# Tuning a minibinder against Ribonuclease VapC

We began with a 64-residue minibinder that rested its first and third helices against its target, Ribonuclease VapC from Pseudomonadota.

Target sequence: MYLIDTNIIIYHLANMPQAVYFLDNHRNQLAISTITVAEVLSFPMNDETLATMHRFLEDNFTWLDVSRDIVLKTAEIRRQKKTKTPDALIAATALQHGLILVSRNEKDFKHLPLKLINPMGN

Starting design: MLEKFREIFRELKGIKNKEEALEEFEKLFKERFGSESDEEVSEEAKSSYQFFFFILLKVFDLLQ

Every structure and binding outcome here came from computation, and none was measured.

On the binder's helix 1, Arg6 hydrogen-bonded to the target's Asn15 and His12 backbone, while Phe9 and Lys13 lay against the target's Ala14 and Pro17. Helix 3 ran from the target's Glu48 and Asn46, past Phe43, to its Ile10 and Tyr11. Each round of substitutions started from the best design so far, the working design.

## Round 1: F51W

F51W, on helix 3, was predicted to bind far more weakly. Phe51 had nestled among the target's Phe43, Met45, Thr49 and Met53, and tryptophan left no reliable pose. Its larger ring probably did not fit this mostly nonpolar site.

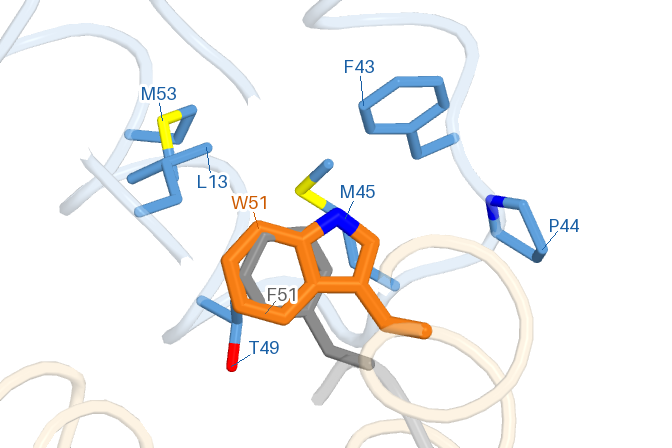
F51W beside the target's Phe43, Met45, Thr49 and Met53, with the old side chain gray, the new one orange and target residues blue. The close-ups each come from a single predicted structure, whose polar contacts are dashed; some don't hold up in repeat predictions, and the text doesn't count them.

## Round 2: L63I

L63I, at the end of helix 3, came out level in the prediction and was not kept. Leucine had leaned on the target's Tyr11, whereas isoleucine only grazed Tyr11 and Arg104. That packing apparently contributed little.

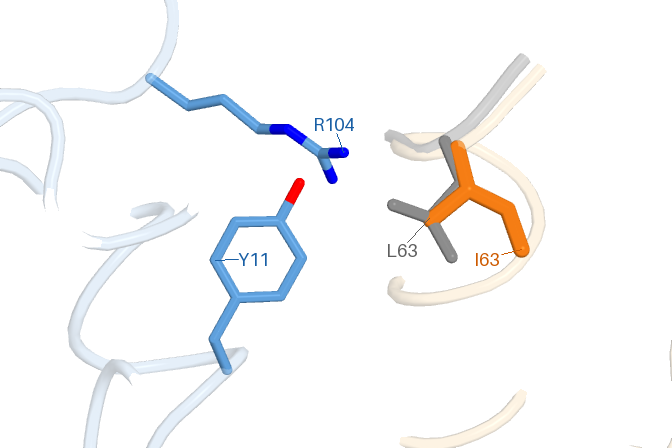
L63I with the target's Tyr11 and Arg104.

## Round 3: F9M

The predicted effect of F9M, on helix 1, was negative. Phe9 had covered the target's Ala14, and with methionine the complex could not be modelled with confidence. There were thus no new contacts to explain the loss.

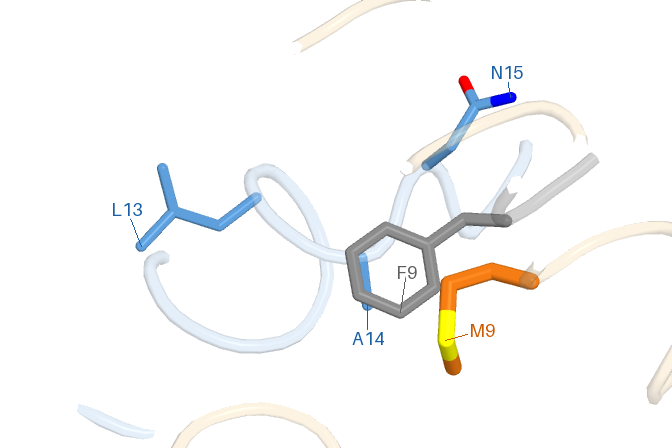
F9M near the target's Leu13, Ala14 and Asn15.

## Round 4: I55S

I55S, on helix 3, fell far behind in the prediction. Ile55 had sat against the target's Leu13, Ala14 and Phe43, and the serine variant found no dependable placement. A small polar side chain presumably left this greasy patch unfilled.

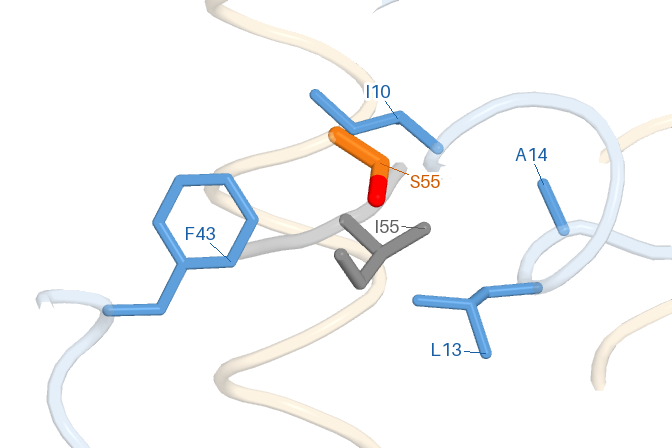
I55S among the target's Ile10, Leu13, Ala14 and Phe43.

## Round 5: E44K, S47T and F51L

Together, E44K, S47T and F51L on helix 3 were far inferior by the score. The binder's Glu44 had been near the like-charged target Glu48, its Ser47 against Asn46, and its Phe51 in the nonpolar site. No trustworthy pose emerged. Lysine could in principle have eased the repulsion while leucine underfilled the site, but their effects could not be separated.

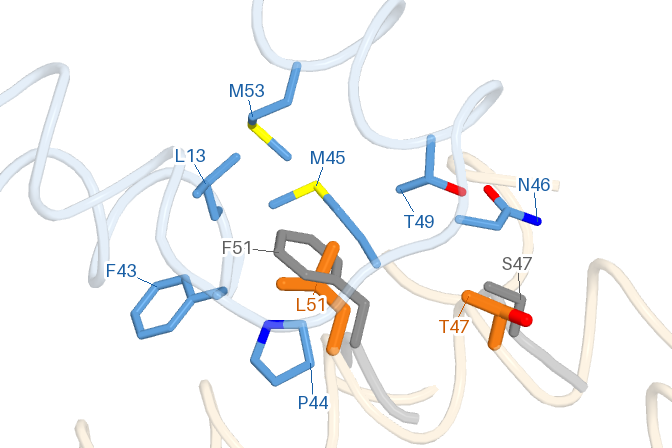
F51L and S47T with the target's Phe43, Met45, Asn46, Thr49 and Met53.

## Round 6: F52Q

F52Q, also on helix 3, had a strongly negative predicted effect. Phe52 had only brushed the target's Leu13, yet glutamine left the pose uncertain. So light a contact did not explain this; perhaps the ring supported the binder's own fold.

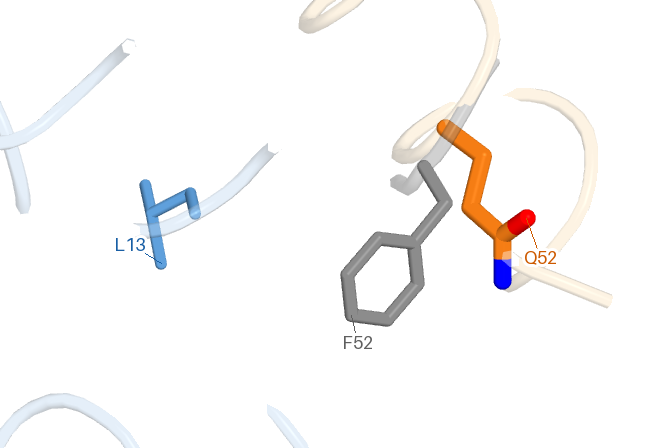
F52Q next to the target's Leu13.

## Round 7: L2F

L2F, at the start of helix 1, was predicted to bind more tightly. Leucine had made no lasting contact, but phenylalanine reached the target's Thr49, Thr52 and Met53. The larger ring seemed to extend the nonpolar interface, and this became the working design.

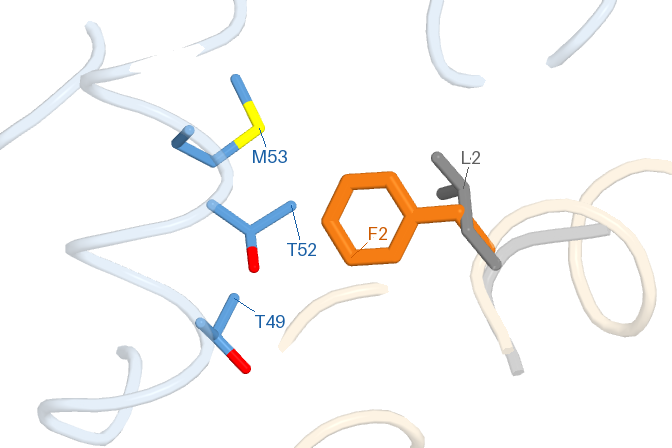
L2F with the target's Thr49, Thr52 and Met53.

## Round 8: L62H

L62H, late in helix 3, came out behind the working design in the prediction. Leu62 had packed against the target's Asn7, Ile10 and Tyr11. Histidine stayed against Asn7 and Tyr11 and hydrogen-bonded to Asn7, but lost Ile10. The new bond apparently did not repay the lost hydrophobic contact.

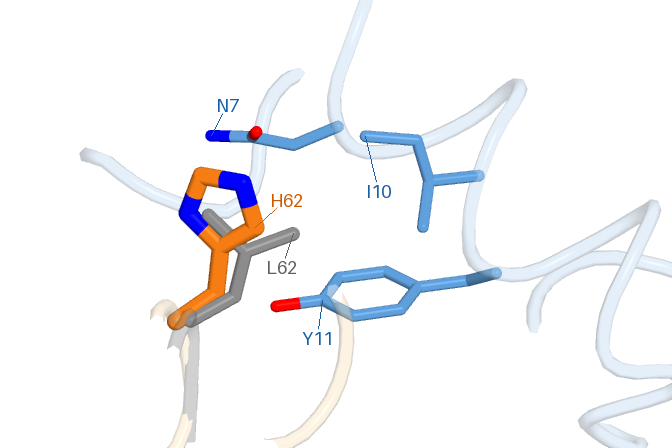
L62H beside the target's Asn7, Ile10 and Tyr11.

## Round 9: F52M

By the score, F52M was inferior. The light touch on the target's Leu13 disappeared, although the binder's Phe9 now met that residue. The binder's Phe2 and Phe51 both left the target's Thr49, and its Arg6 lost the bond to the His12 backbone. These scattered changes suggested that Phe52 held other side chains in position, a job that even nonpolar methionine did less well.

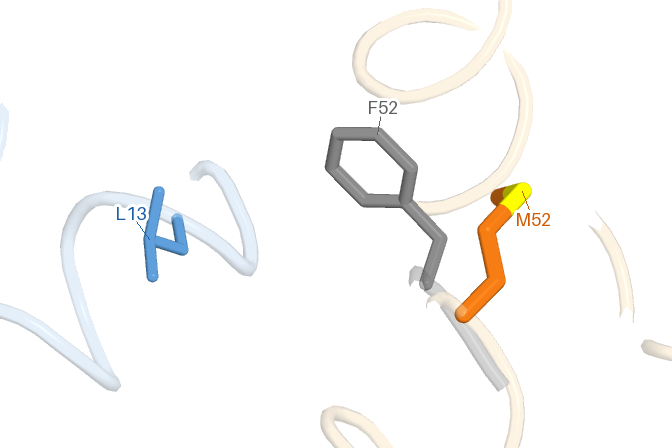
F52M near the target's Leu13.

## Round 10: F9M

F9M, now tried alongside the binder's Phe2, came out ahead in the prediction and was carried forward. Methionine covered the target's Ala14 as phenylalanine had, while the binder's Arg10 gained the target's Asn15 and its Phe51 gained Leu13. Only L2F distinguished this background from that of round 3. Possibly Phe2 anchored the helix well enough for a flexible side chain to let its neighbours settle closer.

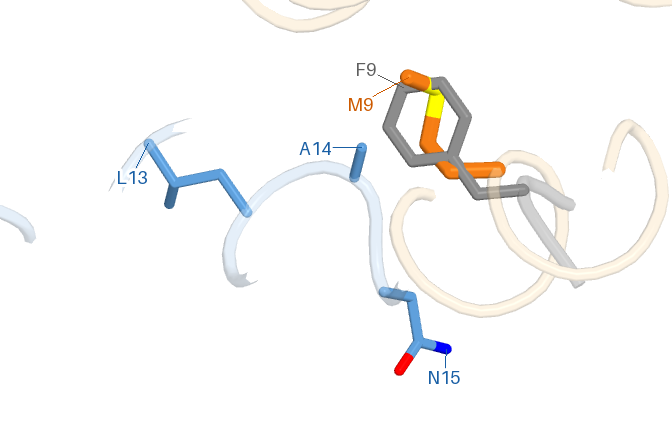
F9M with the target's Leu13, Ala14 and Asn15.

## Round 11: K13N

The predicted effect of K13N, on helix 1, was positive, and it joined the working design. Lysine had rested on the target's Pro17, while asparagine lay against Met16. The short, neutral side chain may have suited this loop better, though the exchange of contacts alone did not explain the gain.

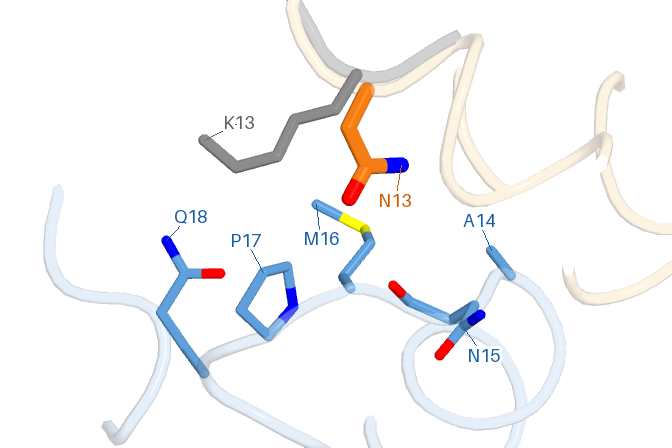
K13N near the target's Ala14, Asn15, Met16 and Pro17.

## Round 12: F54M

F54M, on helix 3, left predicted binding about unchanged and was set aside. Methionine covered the target's Phe43 and Pro44 just as the ring had. The binder's Lys58 gained the target's Phe43 and its Val59 gained Tyr11, while its Phe51 lost Met53. An aromatic ring seemed optional at position 54.

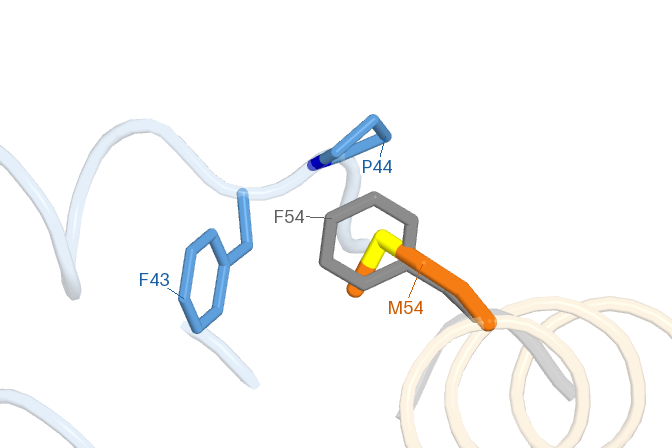
F54M against the target's Phe43 and Pro44.

## Round 13: G14D, S48M and L63D

The combination of G14D, in a loop, with S48M and L63D, on helix 3, was superior by the score. Position 14 had no stable target contact before or after. Met48 packed against the target's Thr49, which serine had only skimmed. Where leucine had been grazing the target's Tyr11 and Arg104, Asp63 hydrogen-bonded to the first and formed a salt bridge with the second.

Elsewhere, the binder's Phe2 reached the target's Phe56, its Asn13 bonded to the Ala14 backbone, and its Gln50 met Pro44, while its Phe51 left Thr49. Both charge pairing and added packing were plausible contributors, but no substitution was tested alone. All three entered the working design.

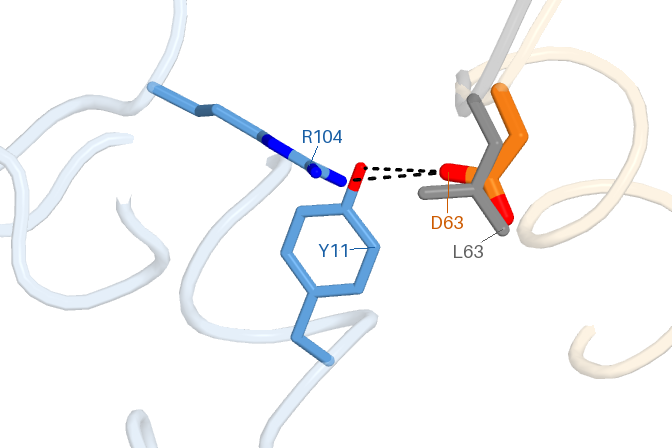
L63D with the target's Tyr11 and Arg104.

## Round 14: F54G

With F54G, the design came out about even in the prediction, and Phe54 stayed. Glycine gave up the packing against the target's Phe43 and Pro44, keeping only a faint touch on Phe43. Since removing the whole side chain mattered so little, this contact appeared dispensable.

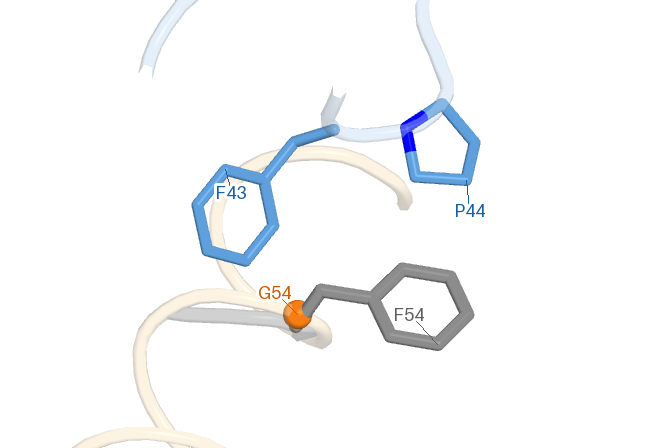
F54G beside the target's Phe43 and Pro44.

## Round 15: R6E, M48L and L62F

R6E on helix 1, with M48L and L62F on helix 3, was predicted to bind much more weakly. Of Arg6's packing and hydrogen bonds at the target's His12 and Asn15, glutamate retained only the backbone bond to Asn15. Leu48 scarcely reached the target's Thr49, while Phe62 kept leucine's partners, Asn7, Ile10 and Tyr11.

The binder's Phe51 and Val59 gained the target's Thr49 and Tyr11, respectively, but its Phe2 lost Leu13, Met53 and Phe56. A loosened helix 1 was a plausible cause, though no single substitution could be blamed.

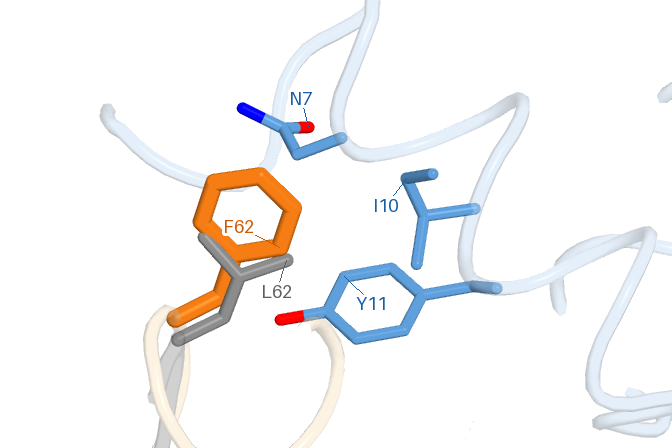
L62F with the target's Asn7, Ile10 and Tyr11.

## Round 16: E43N, K58R and L62M

E43N, K58R and L62M, all on helix 3, together had a neutral predicted effect and were not adopted. Asn43, like glutamate, hardly reached the target's Asn46. Arg58 preserved lysine's packing against the target's Ile10 and Phe43, and Met62 preserved leucine's against Asn7, Ile10 and Tyr11. Similar side chains seemed to be doing the same jobs.

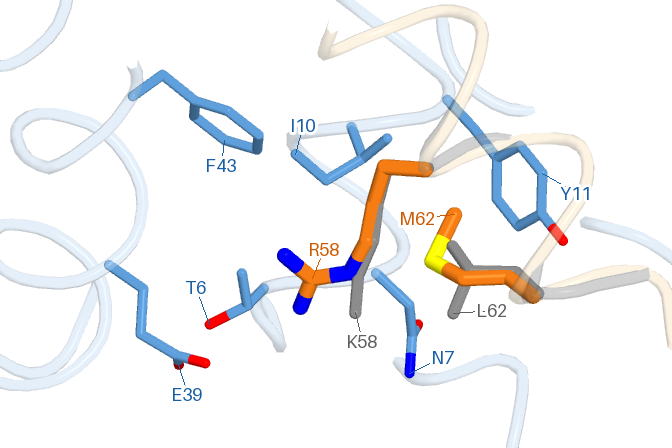
L62M and K58R near the target's Asn7, Ile10, Tyr11 and Phe43.

## Round 17: M9Q

M9Q, on helix 1, proved inferior by the score and was dropped. Glutamine still lay against the target's Ala14, and the binder's Phe51 regained Thr49. However, the binder's Phe2, Gln50 and Phe52 lost the target's Phe56, Pro44 and Leu13, respectively. A polar amide beside a nonpolar surface may have unsettled the surrounding packing.

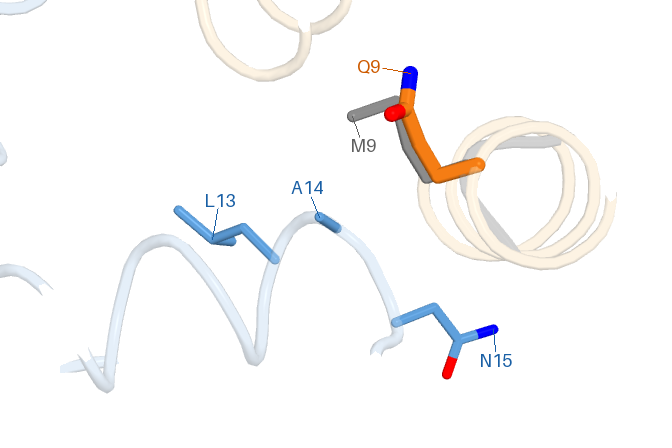
M9Q near the target's Leu13, Ala14 and Asn15.

## The resulting design

The best design came from round 13 and carried L2F, F9M, K13N, G14D, S48M and L63D. It was predicted to bind far more tightly than the start, with a confidently modelled interface.

Final design: MFEKFREIMRELNDIKNKEEALEEFEKLFKERFGSESDEEVSEEAKSMYQFFFFILLKVFDLDQ

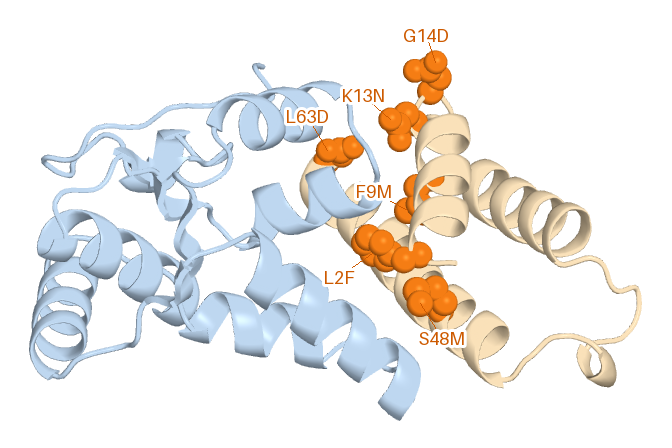
The whole final complex, with the target pale blue, the binder pale orange and the side chains that differ from the start as orange spheres.

## What this target wanted from a binder

The predictions favored a hydrophobic centre, with the binder's Phe51 and Ile55 over the target's Leu13 and Phe43, and its Phe52 probably bracing them. They also favored an aromatic ring at binder position 2, reaching the target's Met53 and Phe56. With that ring present, methionine suited position 9. Position 62 did best with a nonpolar side chain against the target's Ile10.

Around the rim, the preferred design kept Arg6 bonded to the target's His12 and Asn15 and had a short amide at position 13. It placed Met48 against the target's Thr49 and Asp63 beside its Tyr11 and Arg104, although the evidence for Arg6, Met48 and Asp63 came only from combined substitutions. Binder position 54 tolerated wide variation.

The predictions argued against enlarging Phe51, replacing Phe52, or putting polar side chains at binder positions 9, 55 and 62, even when a hydrogen bond was gained.